Interviewer: One tyrosine stands out at this site, with the binder touching it and hydrogen-bonding to its backbone. It sits in a loop of our target, a DUF4377 domain-containing protein from Alcanivorax.

The target sequence is: MLLLLTACSEPQPEGELLYVAPYTSACIGAGPMDCMRVRHSETENYQLFYNTIEGFQFEQGFRYTLRVAVSEVENPPADGSALRYRLLEVVNREAVGP

The starting design, an 83-residue minibinder, is: LLELLLRIRHMMIQARRNIMQRVQNEAEEEMERAGEEGGEEEEEEIERRANRIQRRLVKIFSIQQKIFDILILIVLLIRLLNN

The two are predicted to dock like this:
Amino acid sequence: MLLLLTACSEPQPEGELLYVAPYTSACIGAGPMDCMRVRHSETENYQLFYNTIEGFQFEQGFRYTLRVAVSEVENPPADGSALRYRLLEVVNREAVGP
Amino acid sequence: LLELLLRIRHMMIQARRNIMQRVQNEAEEEMERAGEEGGEEEEEEIERRANRIQRRLVKIFSIQQKIFDILILIVLLIRLLNN
């Protein structure tokens, strides 16, 4: 008797969670830049995040859990993201010590 | 011709991003293994090494991109002069 409760994870009306690492890494988009490292769950490796999150001001030394609205860009640049991220809520902000 | 150059430019950007991501992934896997024996100090050293590698790669990739963009400009100039 295995009921896969496909808990219909109805999309939360308040967006998606992003987990942001406390330090950026060097990366290269159109040119040299510093990327935040983000992941969509605690079980994933961090990914270099080449986009921006509107309304979010990253501060080095803090591990963040953010709730963001994700929308599609109608005419994305050929070398850019098709997604736009907008900050809805800072769910957690944890200082990371030395 | 222009379409081809733009497609090559896009492919170069994607390949570089993949390489940068691979360095990050390998470092995270190594840190996870190190957490079982070496603790936080070893994990920090692995992260610093990965950051150094990534900074060096960014410098190399920046030079490559400048060289490629100069070549594109030369091609466009030659076509303008020969129109």

How do they meet?

Designer: Binder helix 1 runs along target loops, including that tyrosine, Y46, while helix 2 covers the strand residues A26, C27, I28 and P32. All structures and binding changes here are a model's predictions, not observations.

Interviewer: What does the binder mutant R9->L + R17->Q + E44->W do?

Designer: Its predicted affinity is far lower, and it cannot be placed reliably. Of these positions, only R17 in helix 1 had steady contacts, with target Y50 and the D79 backbone. The three replacements cannot be judged separately.

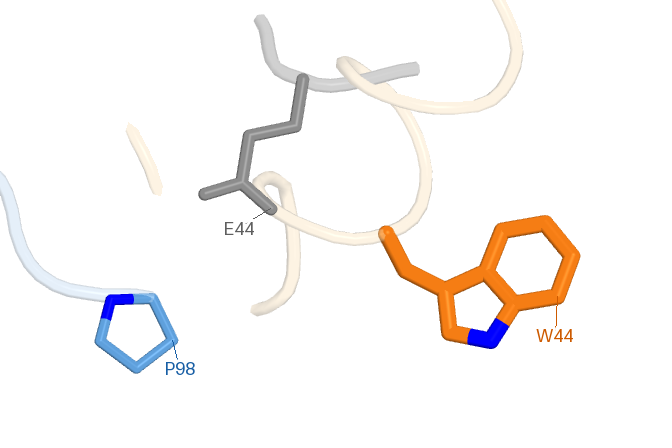
E44->W near target P98, overlaid on the earlier pose, with the old side chain gray, the new orange and target residues blue. In every panel, a dashed line is a polar contact in that particular model; the description keeps to bonds found in a majority of the models.

Interviewer: And R17->Y + Q21->H + F61->L?

Designer: It ranks far lower, with no dependable binding geometry. Q21, in helix 1, hydrogen-bonded to target Q47 and the Y46 and L48 backbone, while F61, in helix 2, lay against target I28. Altering these along with R17 may disturb both helices' footing.

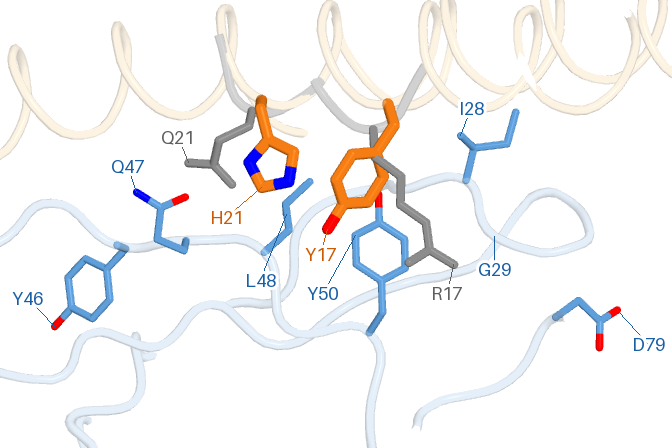
Q21->H + R17->Y with target I28, Y46, L48 and Y50.

Interviewer: What about Q24->L, in helix 1?

Designer: Predicted affinity increases, making this the best design so far. Glutamine only grazed the target, whereas leucine nestles against its R37, Y46 and L48. A nonpolar side chain probably suits that patch, arginine's hydrocarbon stem included. The gain comes despite Q21 losing its hydrogen bond to target Q47, and E28 its contact with target N45.

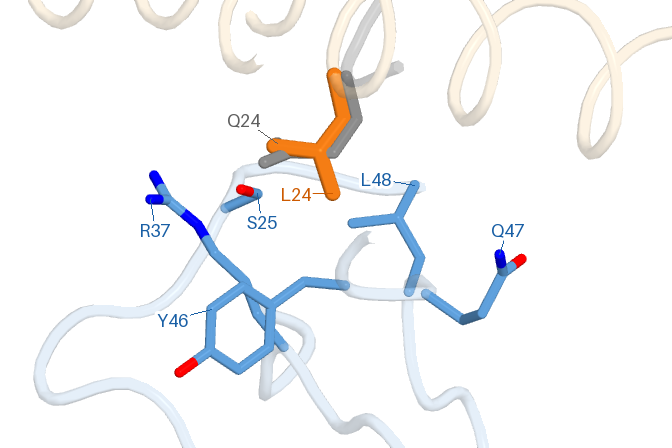
Q24->L with target R37, Y46 and L48.

Interviewer: With L24 in place, how does R16->L + Q21->M + R55->I fare?

Designer: Computed binding goes down sharply, and the placement is uncertain. The arginines merely brushed target I28 and A26. Methionine cannot reproduce Q21's hydrogen bonds, which makes it a suspect, though this mutant does not isolate it.

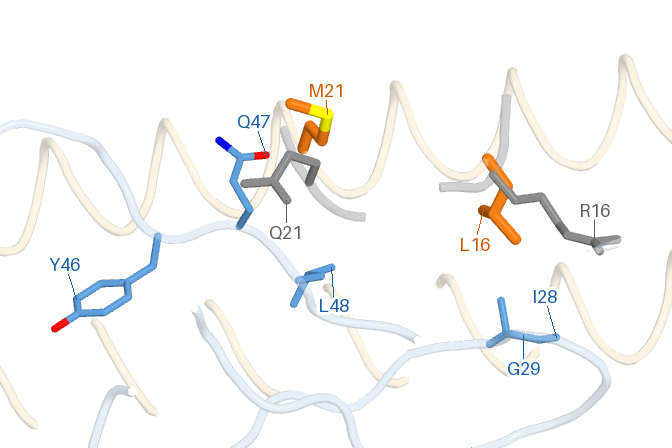
Q21->M + R16->L overlaid on the earlier pose, with target I28, Y46 and L48.

Interviewer: And Q21->F + V58->E?

Designer: The predicted effect is strongly negative, again without a trustworthy pose. Phenylalanine lacks Q21's amide, and glutamate brings charge to where V58, in helix 2, rested on target A26, C27 and P32. Either could be costly.

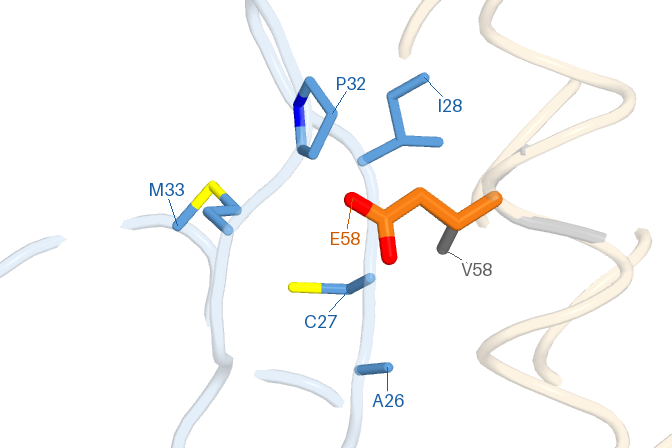
V58->E overlaid on the earlier pose, with target A26, C27 and P32.

Interviewer: What happens with Q21->S + L24->H?

Designer: It ranks much lower. Serine seems too short for Q21's backbone hydrogen bonds and only skims target L48 and Y50. Histidine keeps contact with target R37 and L48 and bonds to the Y46 backbone itself. Binder E28 replaces binder E47 in the salt bridge to target R37, and binder E32 bonds to target N45, but these new contacts apparently do not compensate.

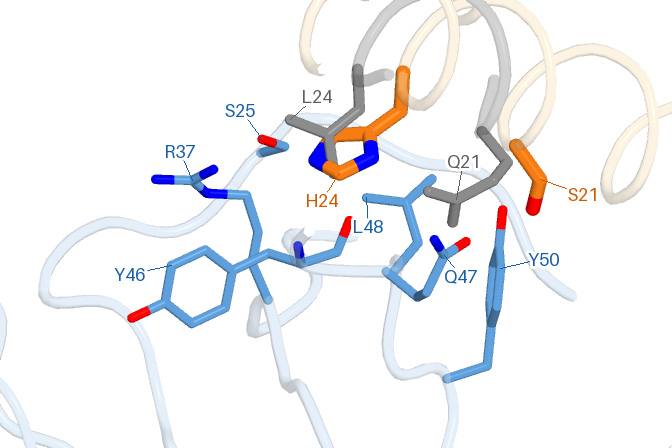
L24->H + Q21->S with target R37, Y46, L48 and Y50.

Interviewer: How about E28->Q + G35->R, both in helix 1?

Designer: Predicted affinity is higher, so this becomes the best design so far. Q28 keeps glutamate's contact and backbone hydrogen bond with target Y46 and adds contact with target N45. Position 35 has no steady partner either way, though replacing glycine could steady the helix. Neither replacement can take sole credit.

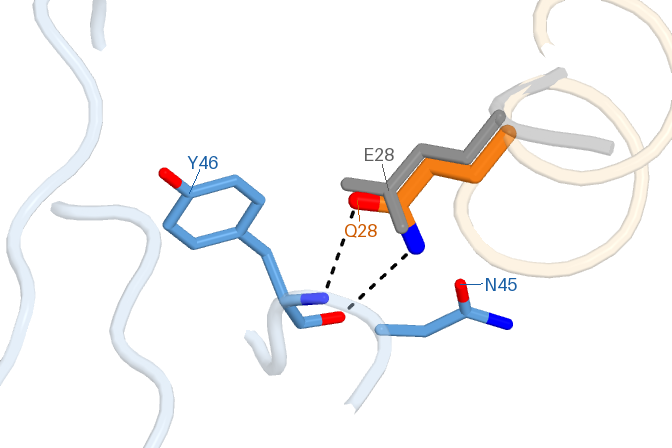
E28->Q with target N45 and Y46.

Interviewer: From there, Q21->N + L24->M?

Designer: Predicted affinity decreases steeply, and no reliable complex emerges. Asparagine keeps the amide but is one carbon shorter, perhaps too short to reach the target's Y46 and L48 backbone. Methionine might also fit target R37 and L48 less well than leucine.

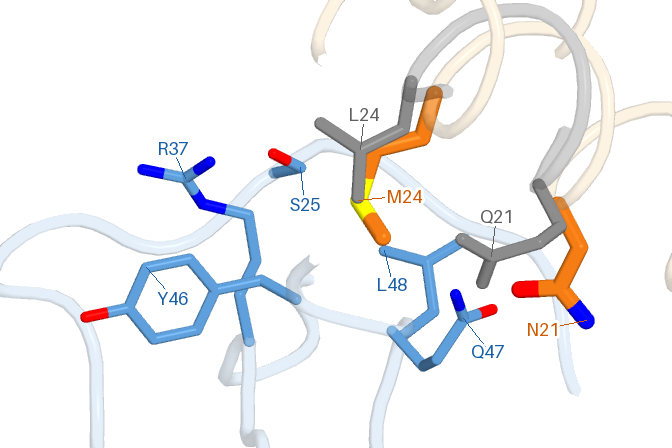
L24->M + Q21->N with target R37, Y46 and L48.

Interviewer: What does Q21->M do alone?

Designer: Computed binding goes down by a large margin. Methionine touches target Q47 and L48, but the hydrogen bonds to the Y46 and L48 backbone vanish, as does one from binder Q54 to target S25. With similar size and different chemistry, this suggests that filling the space is insufficient: the target's backbone needs a polar partner.

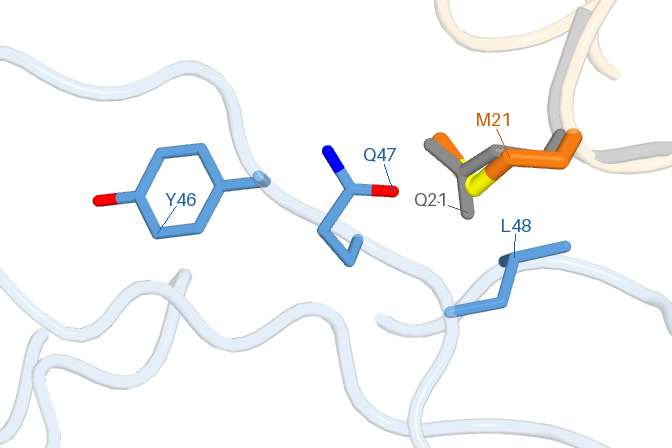
Q21->M with target Y46, Q47 and L48.

Interviewer: And R17->Y + E47->R + F61->A?

Designer: The predicted effect is heavily negative, with the binding mode unresolved. R17 lay against target Y50, E47 in helix 2 paired with target R37, and F61 covered target I28. Reversing that charge could create repulsion, and alanine removes most of a hydrophobic side chain, but their shares are unknown.

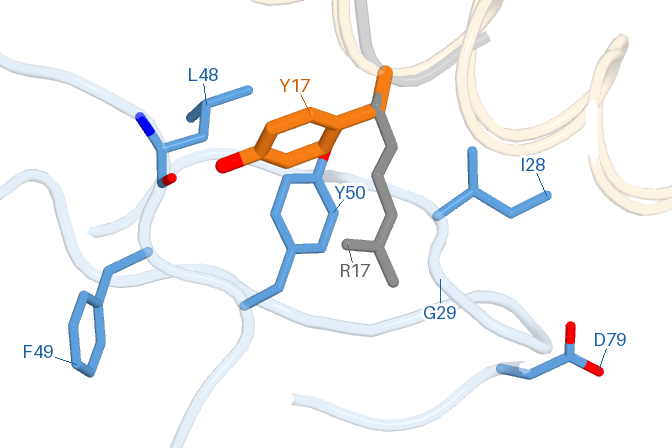
R17->Y overlaid on the earlier pose, with target I28, Y50 and D79.

Interviewer: What about H10->F, early in helix 1?

Designer: It ranks about the same and is not kept. H10 bonded to the target's A78 backbone in the starting design but has no steady contact by this stage. Phenylalanine only brushes A78, probably burying too little surface to matter.

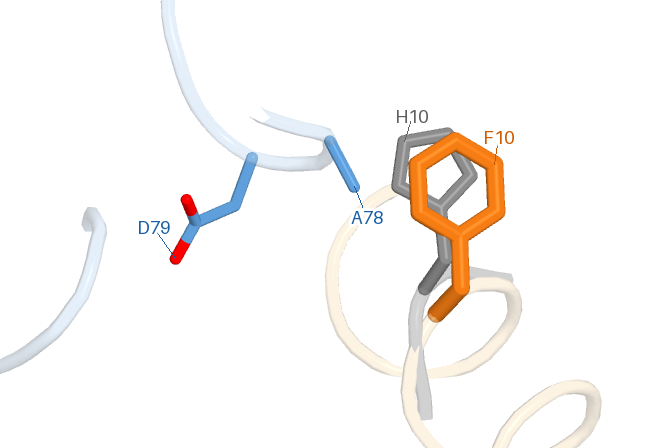
H10->F with target A78 and D79.

Interviewer: How does R17->Q + Q28->E compare?

Designer: Predicted affinity is essentially unchanged, so the best design so far stands. Q17 touches target Y50 as arginine did. E28 still touches target Y46 but loses the backbone hydrogen bond and the N45 contact. Unless the replacements offset each other, both positions have some latitude.

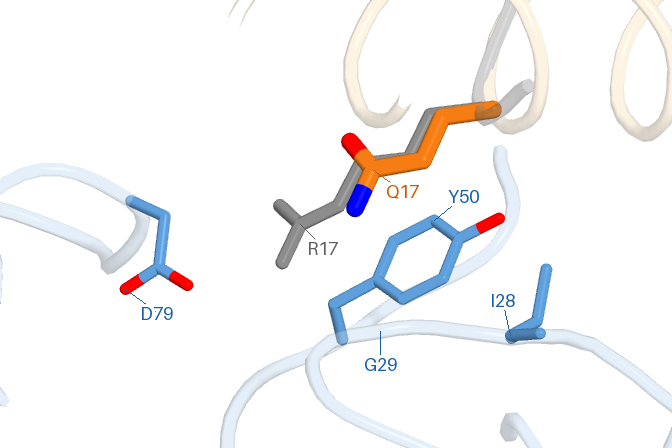
R17->Q with target I28, G29, Y50 and D79.

Interviewer: And R16->K + R17->Q + Q65->I?

Designer: Computed binding goes up, and all three carry forward. In helix 2, Q65 had no steady partner, whereas isoleucine meets target I28 and A30, a good nonpolar match. Q17 keeps target Y50 and now touches I28 and bonds to its backbone. K16, like arginine, only grazes that residue. Binder I13 and S62 gain contact with target G29 and P32, respectively, while binder Q54 loses its bond to target S25. Better enclosure of target I28 may explain the gain, though no replacement is isolated.

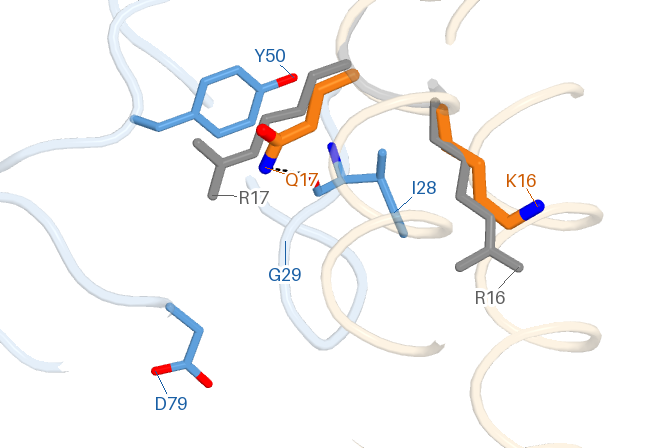
R17->Q + R16->K with target I28, G29 and Y50.

Interviewer: What does L4->Y do to that design?

Designer: The predicted effect is neutral, and L4 stays. Near the start of helix 1, neither side chain makes steady contact with the target.

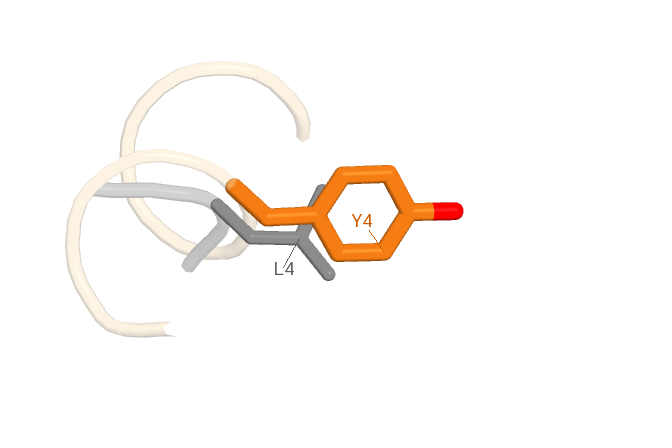
L4->Y, with no target residue close enough to draw.

Interviewer: And Q28->R?

Designer: Predicted affinity is much lower. Arginine touches and hydrogen-bonds to target N45, but gives up Q28's contacts with target Y46, which binder L24 now touches. It also brings positive charge close to target R39. Repulsion is a likely cause, since glutamate lost the Y46 backbone bond in an earlier mutant without a comparable drop.

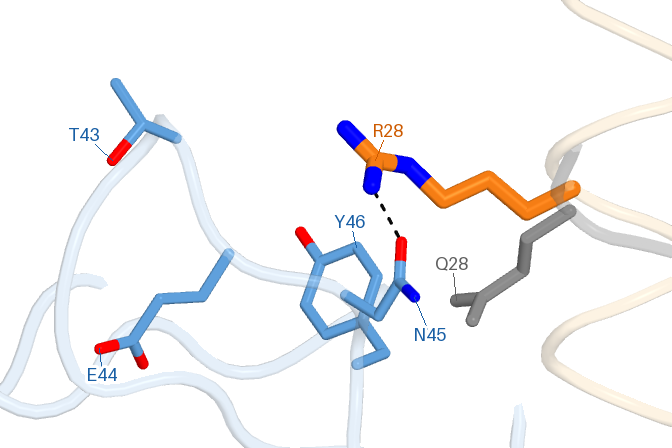
Q28->R with target E44, N45 and Y46.

Interviewer: What about E3->P + R79->E?

Designer: Computed binding holds about level, and neither is kept. These positions lie near the binder's ends, without steady target contact before or after. Proline can disrupt a helix, but probably matters little so near its start.

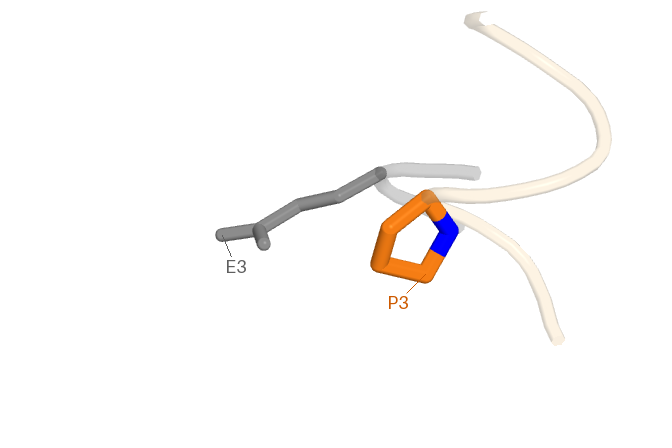
E3->P, with no target residue within drawing range.

Interviewer: And Q21->T + L24->K + E47->D?

Designer: It ranks far lower and yields no credible pose. Threonine lacks Q21's reach toward the target backbone, lysine puts positive charge where L24 met target R37 and L48, and aspartate shortens the side chain that paired with R37. Any of these could contribute.

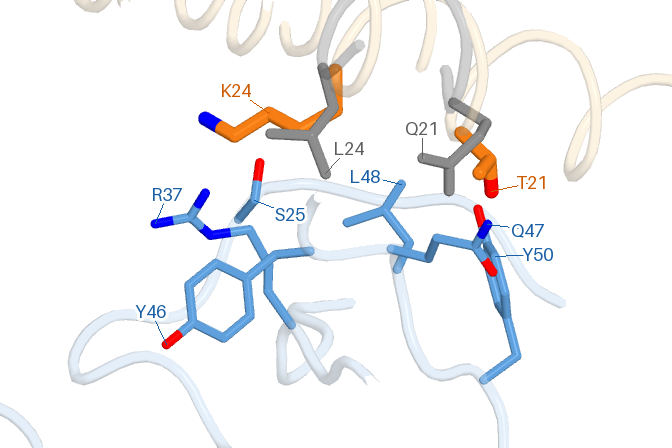
L24->K + Q21->T with target R37, Y46 and L48.

Interviewer: Which design is best overall?

Designer: The one carrying R16->K + R17->Q + Q24->L + E28->Q + G35->R + Q65->I. Its predicted affinity is far higher than the starting design's, and its interface is modelled with confidence.

Its sequence is: LLELLLRIRHMMIQAKQNIMQRVLNEAQEEMERAREEGGEEEEEEIERRANRIQRRLVKIFSIQIKIFDILILIVLLIRLLNN

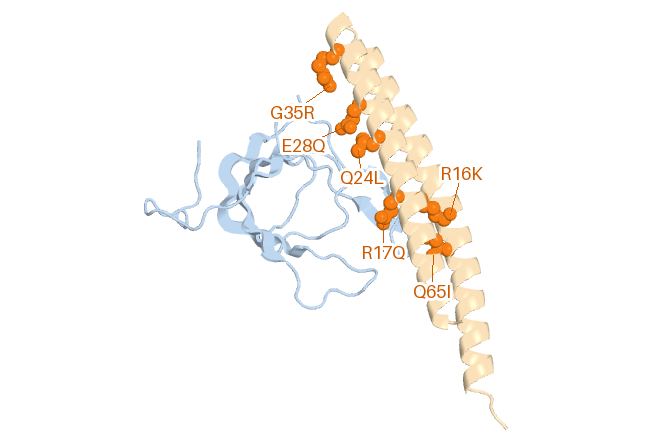
The final complex, with the target pale blue, the binder pale orange and side chains that differ from the start as orange spheres.

Interviewer: So what does this target want from a binder?

Designer: The predictions favor glutamine at binder position 21, hydrogen-bonding to the target's Y46 and L48 backbone. Every mutant that changes it ranks far lower, including methionine alone. Beside it, they favor leucine at 24 against target R37 and L48, the one gain traced to a single replacement. At 28, glutamine suits target N45 and Y46, and glutamate appears tolerated.

They also favor surrounding target I28, with binder Q17 bonding to its backbone and nonpolar V58, F61 and I65 covering it and its neighbours, while binder E47 pairs with target R37. Those preferences are less certain, because these positions change only in combinations.

The clearest things to avoid are losing the amide at 21 and placing arginine at 28, near target R39. Shorter side chains at 21, positive charge facing target R37 and charge at 58 also look risky, while the replacements tried near the binder's ends offer no predicted gain.